The target is the nonstructural protein of a Microviridae species, a family of small single-stranded DNA phages; the chain shown may be only one domain of it. The binder is a minibinder of 64 residues, two helices joined by a loop. Everything here is computed, not measured: a structure prediction model's view of the interface, not an assay, settles each answer, so real binding remains unknown.

Target sequence: MKLTIFSIYDEKAQAFITPFALPQAGMAMRTFADCCNNPEHAFGKHPHDYTLFQIGEFDDETAAITPTKKPLGNGVEFVALELADKQEQLEMTAALDEQEEKTDDVTGTAFPANA

Starting binder sequence: MKKLSKRTKFQKKLLEMQKEEMEEWIKELFEKKGKSHTNYSPEEYEKFMRDFFDLLMKYLEEDN

Folding the sequences together gives this model.
């Protein structure tokens, strides 16, 4: 079976952490994302400082290593999914306010009743 | 651990060894670059990386 080799680049330290191998990128991405969304973790405190990389493949039967260097995403991208959802909610709220503003053009009272 | 495959056991052992090597690498990094290259003490940085590897191993076991 081939394992994927990953590392995380720390922009402040200007260094990659000790690499680690997993059967698929999804595990690395899930783990990294959870840390980026954890305000008690370094990745969550400064997500822009950390970038997840795929840096190779490892064959666990032969020990063959095929090097790569593929960024999977900066920490802000993994937080950005939650922000994008919030932005969509804000845009939907703004659209509702515009509709109520049109219907409430007669009175100012409807302004406090907007969503 | 009763349902862990040989592959999952090997991967966990590798991650544990890497976690121990990472501790020494962090010490060397801080000695060479100092605190100006991070907002964290070496102990804090080690904790954060240890937490990451522990979570990684947890998900590895779940997906076996």
């Amino acid at each position: 079976m081939k394992l994927t080799i990953f590392s995380i680049y720390d922009e402040k330290a200007q260094a990659f952490i000790t690499p680690f191998a997993l059967p698929q990128a999804g595990m690395a991405m899930r783990t990294f994302a959870d840390c980026c969304n954890n305000p008690e973790h370094a990745f969550g405190k400064h997500p822009h400082d950390y970038t997840l990389f795929q840096i190779g493949e490892f064959d666990d039967e032969t020990a063959a290593i095929t090097p790569t260097k593929k960024p999977l995403g900066n920490g802000v991208e993994f937080v950005a999914l939650e922000l994008a959802d919030k932005q969509e909610q804000l845009e939907m709220t703004a659209a509702l306010d515009e509709q109520e503003e049109k219907t409430d053009d007669v009175t100012g009272t409807a302004f406090p009743a907007n969503a | 651990m009763k349902k862990l495959s040989k592959r999952t056991k090997f991967q966990k052992k590798l991650l544990e060894m890497q976690k121990e090597e990472m501790e020494e690498w962090i010490k060397e990094l801080f000695e060479k670059k100092g605190k100006s290259h991070t907002n964290y003490s070496p102990e804090e940085y080690e904790k954060f990386m240890r937490d990451f590897f522990d979570l990684l191993m947890k998900y590895l076991e779940e997906d076996n």

The site on the target combines strands, helices and loops. Its greasy part includes Ile8, Phe16, Phe20, Leu22, Met27 and Phe43; around these lie polar or charged residues such as Asp10, Arg30, Asp34, His41 and Asp49. In the starting model, the binder's first helix runs along the target's Met1, Leu3, Pro23 and the stretch from Ala13 to Phe20. The second helix covers the greasy centre, where the binder's Phe52 meets Ile8, Phe20, Thr31, Phe32, Cys35 and Phe43. This starting binder is the first current lead.

Problem: I'm planning to introduce p.Phe48Arg, p.Asp51Asn, p.Tyr59Asp and p.Leu60Gln together, all in the second helix. What happens to binding?

Solution: Binding is predicted to decrease, and the current lead stays. Phe48 lies on the target's His41 and Ala42, Asp51 only grazes His41, Tyr59 touches Arg30 and Thr31 and hydrogen-bonds to Asp34, and Leu60 rests on Pro23 and Met27. The mutant has no dependable modelled pose, so its new contacts can't be read. One likely factor is Asp59, whose negative charge would face the target's Asp34, but the four mutations are not separated.

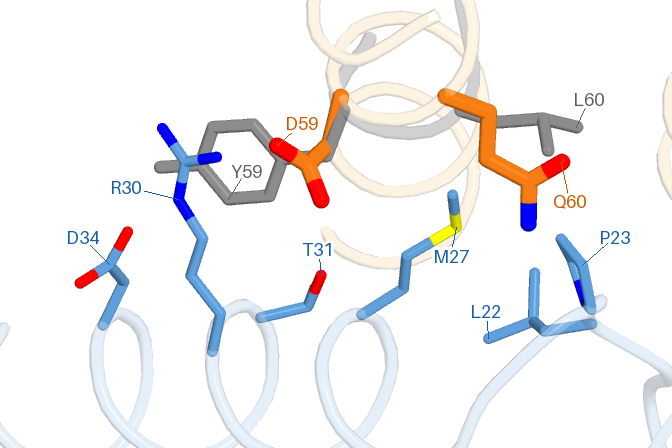
Close-up of p.Tyr59Asp and p.Leu60Gln laid onto the earlier pose, with old side chains gray, new ones orange and the target's Pro23, Met27, Arg30, Thr31 and Asp34 blue. Dashes in these pictures mark polar contacts in a single prediction; only those that persist from model to model count as bonds in the text.

Problem: Can the p.Arg7Leu, p.Gln11Glu, p.Phe52Tyr and p.Leu55Phe variant out-bind the current lead?

Solution: No, it is predicted to fall short, so the lead is unchanged. In the first helix, Arg7 covers the target's Met1 and Gln11 touches Leu3 and Pro23. In the second, Phe52 fills the greasy centre and Leu55 meets Thr31. The model doesn't settle on a placement for the mutant. Tyrosine's hydroxyl may suit Phe52's mostly nonpolar surroundings poorly, though any of the four could be responsible.

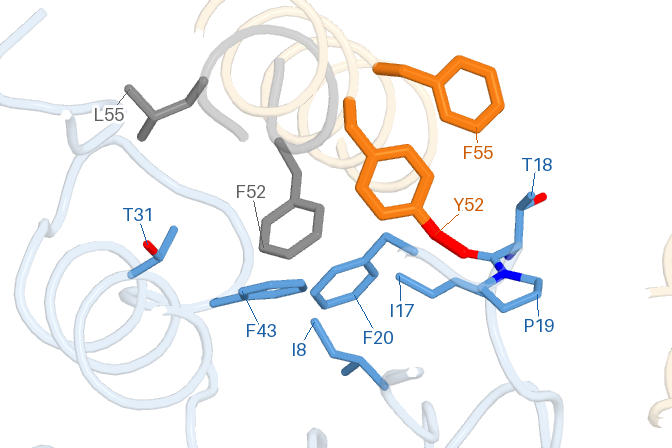
Close-up of p.Phe52Tyr and p.Leu55Phe near the target's Ile8, Phe20, Thr31 and Phe43.

Problem: Choose one label for p.Met22Asn, p.Tyr40Trp and p.Met49Glu combined: beneficial, detrimental or neutral.

Solution: Detrimental, by prediction; the current lead holds. Met22, in the first helix, makes only a glancing contact with the target's Thr18. Tyr40, in the loop, sits on Ala42, and Met49, in the second helix, lies against Ile17 and Phe43. The mutant's own contacts are too uncertain to describe. A charged glutamate beside Ile17 and Phe43 is a plausible liability, but the group hides each mutation's share.

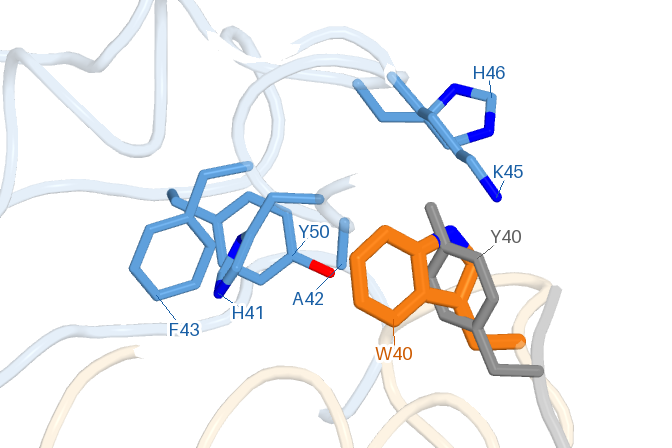
Close-up of p.Tyr40Trp laid onto the earlier pose, near the target's Ala42, His46 and Tyr50.

Problem: Does the combination of p.Tyr40Asp, p.Phe52Asp and p.Tyr59Gly compromise recognition of the target?

Solution: Yes, recognition is predicted to be badly compromised, and the lead is kept. The mutant gives up three aromatic side chains: Tyr40 on the target's Ala42, Phe52 in the greasy centre, and Tyr59 by Arg30, Thr31 and Asp34. No trustworthy pose replaces them. Putting a charge where Phe52 sits probably hurts, and glycine has no side chain to stand in for Tyr59, but the mutations can't be ranked against each other.

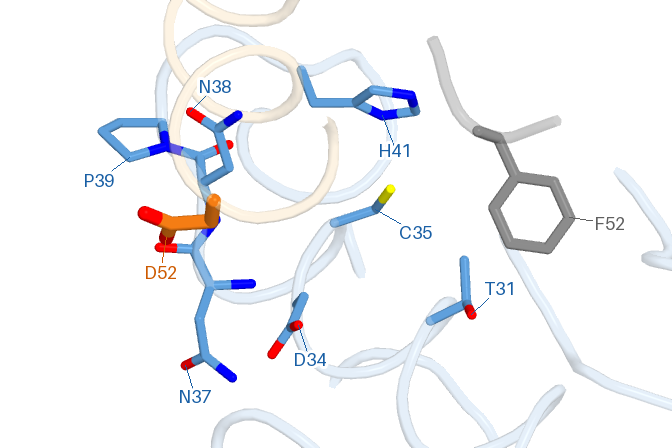
Close-up of p.Phe52Asp laid onto the earlier pose, near the target's Thr31, Cys35 and His41.

Problem: Report the expected binding outcome of p.Phe10Tyr, p.Glu21Ala, p.Met22Ala and p.Phe48His relative to the current lead.

Solution: Likely improved, so this mutant becomes the current lead. In the first helix, residue 10 has no steady target contact before or after. Ala21 now rests on the target's Thr18, which Glu21 only grazed, and Ala22's backbone hydrogen-bonds to Thr18. In the second helix, His48 keeps Phe48's place on His41 and Ala42, including the backbone hydrogen bond to His41. Elsewhere, the binder's Trp25 reaches Thr18 and Asn39 hydrogen-bonds to Lys12, while Tyr45 loses its packing against Asp10. Small alanines may allow a closer approach at Thr18, but the gain belongs to the group.

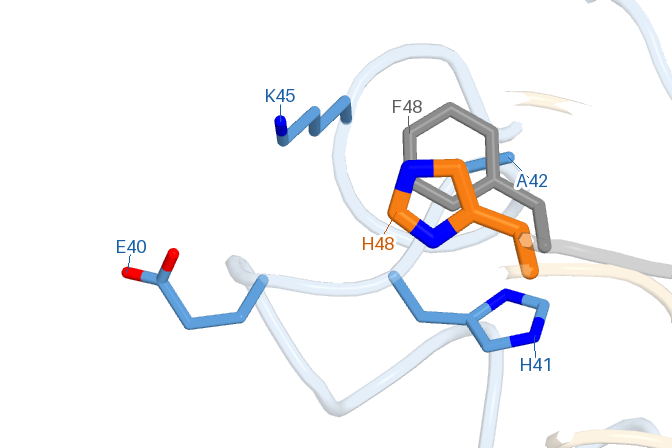
Close-up of p.Phe48His near the target's Glu40, His41, Ala42 and Lys45.

Problem: What's the binding outcome of p.Thr38Ser, a single mutation in the loop?

Solution: A predicted improvement, and the mutation is carried forward. Residue 38 makes the same faint contact with the target's Lys12 before and after. The changes lie elsewhere: the backbone hydrogen bond to Thr18 passes from the binder's Ala22 to Ala21, Trp25 exchanges Thr18 for Ala13, and Asn39 loses its bond to Lys12. These mixed shifts don't clearly explain the gain.

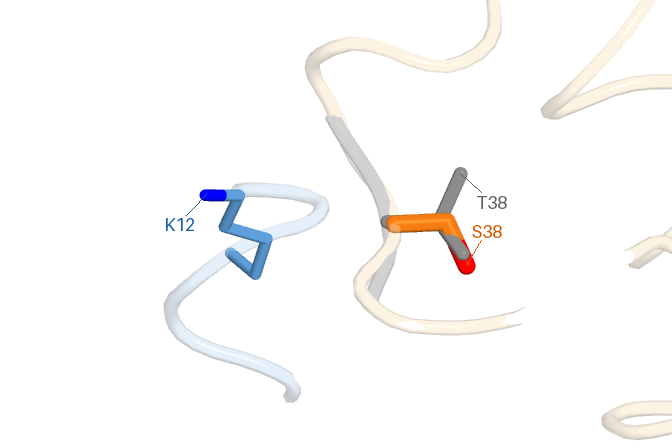
Close-up of p.Thr38Ser near the target's Lys12, with the old binder laid onto the new pose.

Problem: I'm planning to introduce p.Leu56Ile in the second helix. What happens to binding?

Solution: Binding is predicted to increase, giving a new current lead. Ile56 touches the same target residues as Leu56 did: Phe20, Leu22 and Thr31. The binder's His37 also gains contact with Lys12. Isoleucine is as greasy as leucine but differently branched, so a better fit is possible, though the contact list alone doesn't show one.

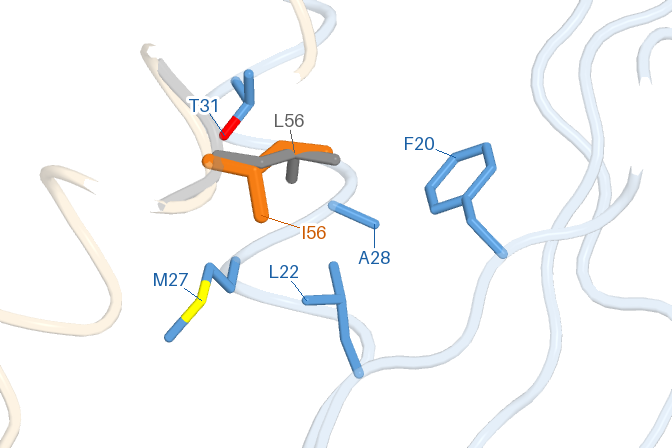
Close-up of p.Leu56Ile near the target's Phe20, Leu22, Met27 and Thr31.

Problem: Can the p.Tyr40Ile variant out-bind the current lead?

Solution: No, it is predicted to fall far short, and the lead stands. In the lead, the Tyr40 side chain hydrogen-bonds to the backbone of the target's Ala42 and to Tyr50, and also rests on Ala42 and His46. Ile40 keeps only a slight touch on Ala42. Contacts from the binder's Trp25 and His37 to Ala13, and from Asn39 to Asp49, disappear too. The likely reason is that isoleucine's side chain can't hydrogen-bond.

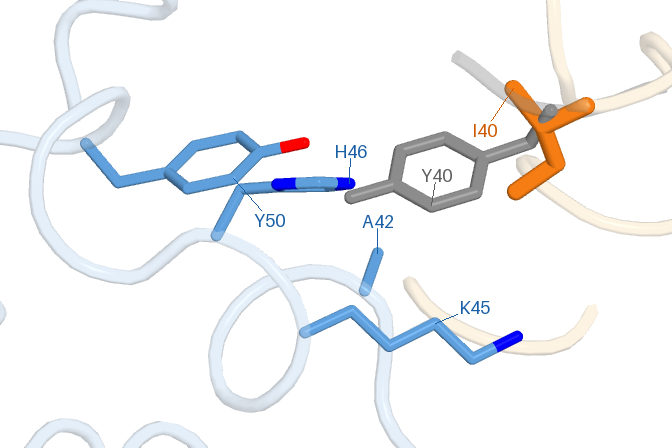
Close-up of p.Tyr40Ile near the target's Ala42, Lys45, His46 and Tyr50.

Problem: Choose one label for p.Leu29Phe, in the first helix: beneficial, detrimental or neutral.

Solution: Strongly detrimental, by prediction; the current lead remains. Phe29 still touches the target's Ala13, just as Leu29 did. What suffers is the binder's Trp25, which loses contact with Ala13 and Phe16 along with its hydrogen bond to Phe16's backbone. Phenylalanine's larger side chain may disturb how this end of the helix settles.

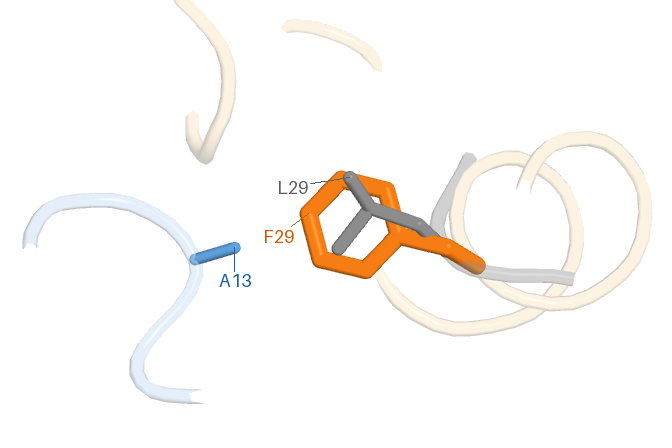
Close-up of p.Leu29Phe near the target's Ala13.

Problem: Does p.Tyr59Trp compromise recognition of the target?

Solution: Yes, recognition is predicted to be severely compromised, so the lead doesn't change. Tyr59, in the second helix, touches the target's Met27, Arg30, Thr31 and Asp34 and hydrogen-bonds to Asp34. Trp59 retains only Arg30. The binder's Glu62 also loses its salt bridge with Arg30, and Leu55's new contact with Asp34 doesn't make up for it. Tryptophan is aromatic too, so aromaticity alone seems insufficient here; its greater bulk may be the problem.

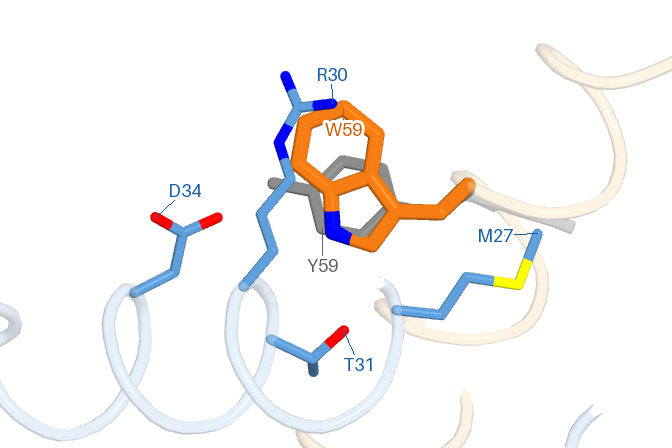
Close-up of p.Tyr59Trp near the target's Met27, Arg30, Thr31 and Asp34.

Problem: Report the expected binding outcome of p.Trp25Phe relative to the current lead.

Solution: Likely much impaired, and the lead is retained. Trp25, in the first helix, lies along the target's Ala13, Ala15, Phe16 and Ile17, and its side chain hydrogen-bonds to Phe16's backbone. Phe25 keeps Ala15, Phe16 and Ile17 but loses Ala13 and the hydrogen bond, which phenylalanine's side chain can't make. Elsewhere, the binder's Met49 gains Phe43 while Tyr40 loses its bond to Tyr50. The missing polar group is the simplest explanation.

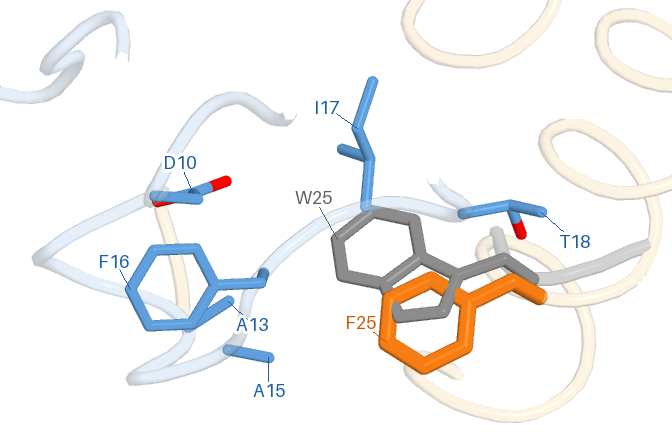
Close-up of p.Trp25Phe near the target's Ala13, Ala15, Phe16 and Ile17.

Problem: What's the binding outcome of combining p.Leu29Phe, p.Asn39Pro, p.Phe52Lys and p.Ile56Tyr?

Solution: A large predicted reduction; the current lead is untouched. Leu29 touches the target's Ala13, loop residue Asn39 hydrogen-bonds to Lys12 and Asp49 and rests on His46, Phe52 fills the greasy centre, and Ile56 lies on Phe20, Leu22 and Thr31. No reliable interface is modelled for the mutant. p.Leu29Phe already fares far worse alone, and Lys52 would add a charge among nonpolar neighbours, so the loss can't be pinned on one mutation.

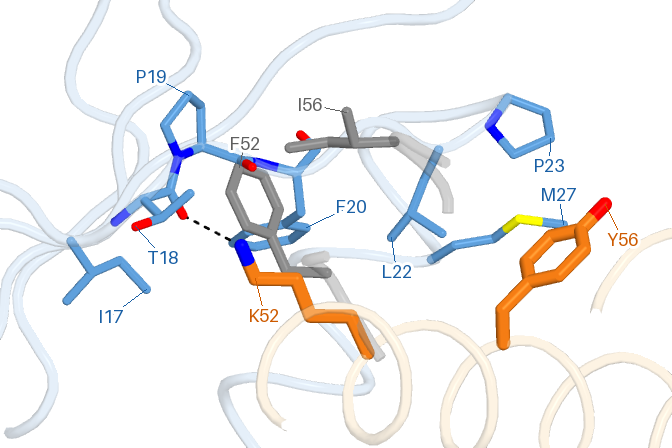
Close-up of p.Phe52Lys and p.Ile56Tyr near the target's Phe20, Leu22, Pro23 and Met27.

Problem: I'm planning to introduce p.Leu14Met, p.Leu15Arg, p.Tyr40Leu and p.Leu55Phe together. What happens to binding?

Solution: Binding is predicted to decrease greatly, so the lead carries on. Leu14 lightly touches the target's Leu3 and Ala21, Leu15 rests on Leu22, Tyr40 bonds to Ala42's backbone and to Tyr50, and Leu55 meets Thr31. The model can't say where the new side chains go. Leucine, like the isoleucine tried at position 40, can't replace tyrosine's hydrogen bonds; Arg15 beside Leu22 may add to the harm.

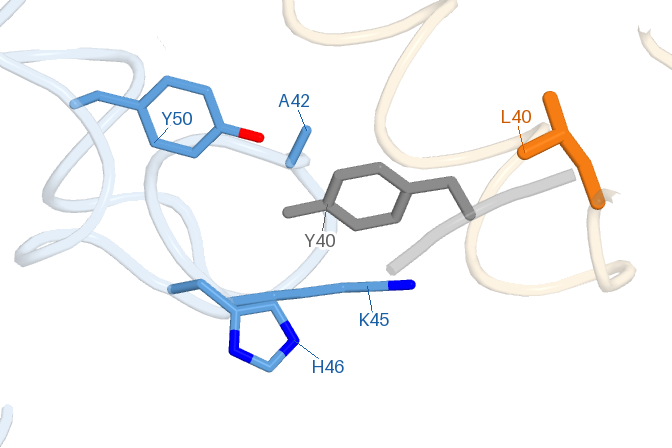
Close-up of p.Tyr40Leu laid onto the earlier pose, near the target's Ala42, His46 and Tyr50.

Problem: Can the p.Ile56His variant out-bind the current lead?

Solution: No, it is predicted to fall far short, leaving the lead in place. Ile56 lies in the second helix against the target's Phe20, Leu22 and Thr31. With histidine there, the pose is no longer dependable. As this is a single mutation, the loss is its own, probably because a polar ring suits the greasy surface of Phe20 and Leu22 less well.

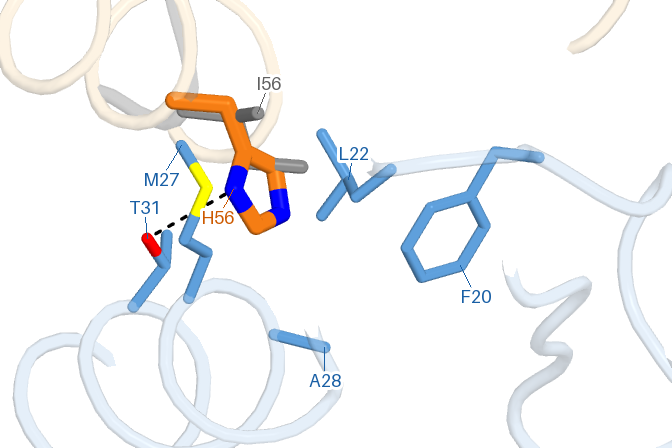
Close-up of p.Ile56His near the target's Phe20, Leu22, Met27 and Thr31.

Problem: Choose one label for p.Leu14Val, p.Ser38Asp, p.Tyr40Asp and p.Tyr45Asp combined: beneficial, detrimental or neutral.

Solution: Strongly detrimental, by prediction; the lead persists. Leu14 and Ser38 make only light contacts, with the target's Leu3 and Ala21 and with Lys12. Tyr40 holds Ala42, His46 and Tyr50, and Tyr45, at the start of the second helix, hydrogen-bonds to Asp10. The mutant's interface can't be read. Asp45 would probably be repelled by Asp10, and Asp40 gives up an aromatic contact, but their shares are unknown.

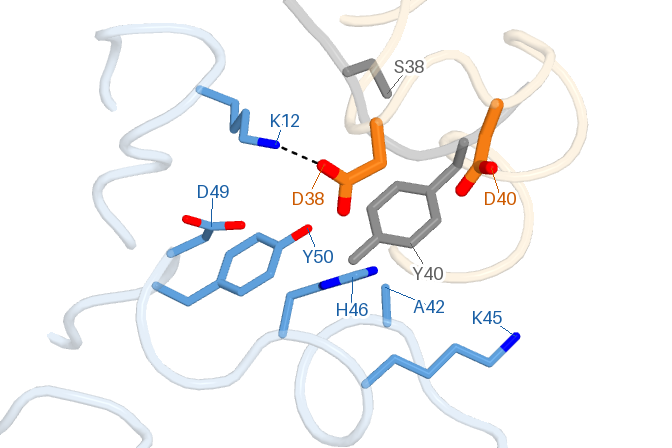
Close-up of p.Ser38Asp and p.Tyr40Asp near the target's Lys12, Ala42, His46, Asp49 and Tyr50.

Problem: Does the combination of p.Gln11Ile, p.Gln18Ser and p.Lys33Tyr, all in the first helix, compromise recognition of the target?

Solution: No, recognition is predicted to improve, and the mutant becomes the current lead. Gln11 touches the target's Pro23; Ile11 touches both Leu3 and Pro23. Ser18 stays on Phe20, while its side-chain hydrogen bond moves from Ala21's backbone to Pro19's. Lys33 loses its bond to Ala13's backbone, and Tyr33 has no steady contact. Elsewhere, the binder's Tyr45 gains a bond to Tyr50, His37 loses contacts with Lys12 and Ala13, and Phe52 loses Phe32. Greasy Ile11 plausibly suits Leu3 and Pro23, but credit stays with the trio.

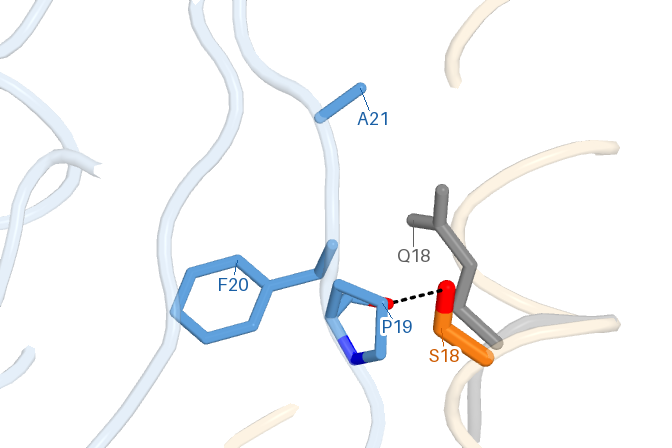
Close-up of p.Gln18Ser near the target's Pro19, Phe20 and Ala21.

Problem: Report the expected binding outcome of p.Ser36Glu, p.Asn39Asp, p.Ile56Leu and p.Leu60Val relative to the current lead.

Solution: Likely impaired, so none of the four is kept. In the loop, Glu36 grazes the target's Lys12 as Ser36 did. Asp39 gains a salt bridge with Lys12 and a bond to His46, but swaps Asn39's bond to Asp49 for a nearby like charge. In the second helix, Leu56 adds Met27 to its contacts, while Val60 keeps Met27 and loses Pro23. The binder's Tyr40 also loses its bond to Tyr50. Repulsion at Asp49 and the smaller Val60 may both contribute.

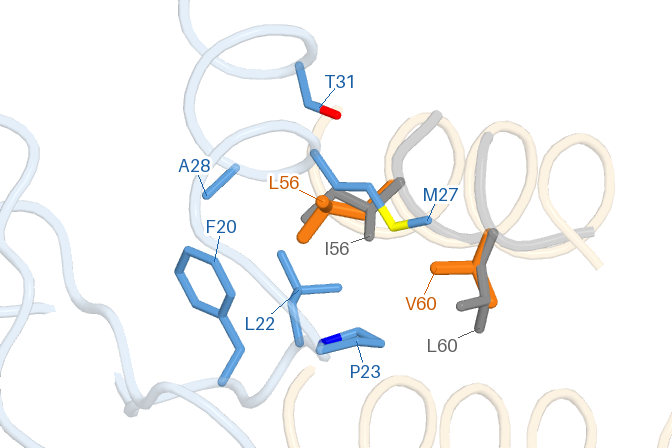
Close-up of p.Ile56Leu and p.Leu60Val near the target's Phe20, Leu22, Pro23, Met27 and Thr31.

Problem: What's the binding outcome of p.Leu60Lys?

Solution: A large predicted reduction, and the current lead stays. Leu60, towards the end of the second helix, covers the target's Pro23 and Met27. The lysine mutant yields no firm pose. Since nothing else changes, the loss belongs to this mutation; a charged side chain is probably a poor partner for two nonpolar residues.

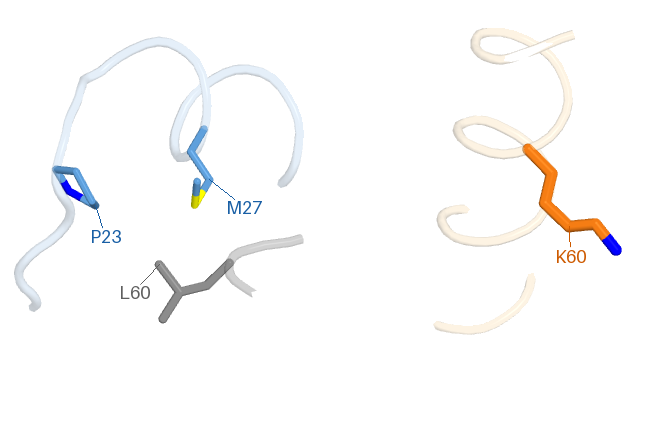
Close-up of p.Leu60Lys laid onto the earlier pose, near the target's Pro23 and Met27.

Problem: I'm planning to introduce p.Phe52Glu in the second helix. What happens to binding?

Solution: Binding is predicted to decrease sharply, and the lead is unchanged. Phe52 touches the target's Ile8, Phe20, Thr31, Cys35 and Phe43. With glutamate there, the model loses a dependable interface. This mutation acts alone, and the likely cause is a negative charge replacing a greasy ring in a largely nonpolar setting.

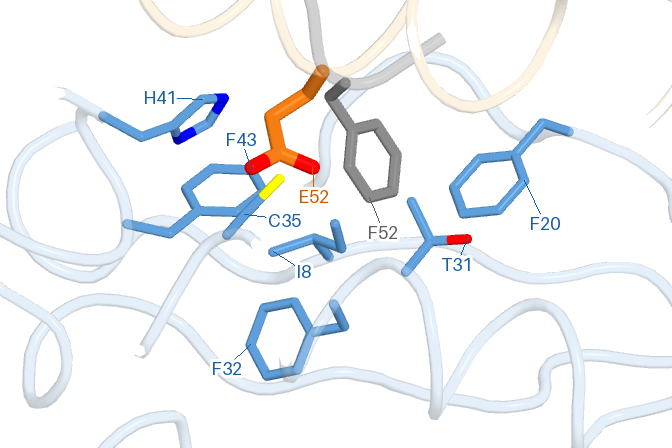
Close-up of p.Phe52Glu laid onto the earlier pose, near the target's Ile8, Phe20, Thr31, Cys35 and Phe43.

The overall best is therefore the mutant carrying p.Gln11Ile, p.Gln18Ser and p.Lys33Tyr on top of the earlier gains: p.Phe10Tyr, p.Glu21Ala, p.Met22Ala, p.Phe48His, p.Thr38Ser and p.Leu56Ile. It is predicted to bind far better than the starting binder.

Final binder sequence: MKKLSKRTKYIKKLLEMSKEAAEEWIKELFEKYGKSHSNYSPEEYEKHMRDFFDLIMKYLEEDN

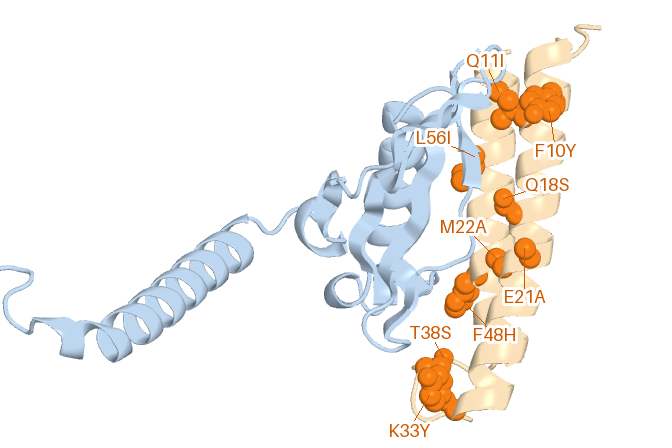
The whole final complex, with the target pale blue, the binder pale orange and the side chains that differ from the start shown as orange spheres.

What does this target want from a binder? The predictions favor a greasy second helix over the target's Phe20, Leu22, Met27 and Phe43. Position 52 wants phenylalanine: glutamate fails alone, and tyrosine, aspartate and lysine fail in groups. Position 56 favors isoleucine over leucine, and histidine there is costly. Position 60 wants leucine; lysine fails alone, while glutamine and valine appear only in losing groups.

Other positions need a side chain that is both aromatic and able to hydrogen-bond. Trp25 serves the target's Ala13 to Ile17 stretch, and phenylalanine is no substitute. Tyr40 serves Ala42, His46 and Tyr50, and isoleucine is no substitute. Tyr59 serves Arg30, Thr31 and Asp34, where even tryptophan does poorly. Leu29 is best left alone, since phenylalanine there is predicted to be harmful.

Some lessons are softer. Serine at 38 helps by itself, for reasons the contacts leave unclear. Isoleucine at 11, serine at 18, alanines at 21 and 22, and histidine at 48 all arrive in winning groups, so their separate worth is unknown. The predictions advise against charges in the greasy centre and, more tentatively, against new acids facing the target's Asp10, Asp34 or Asp49.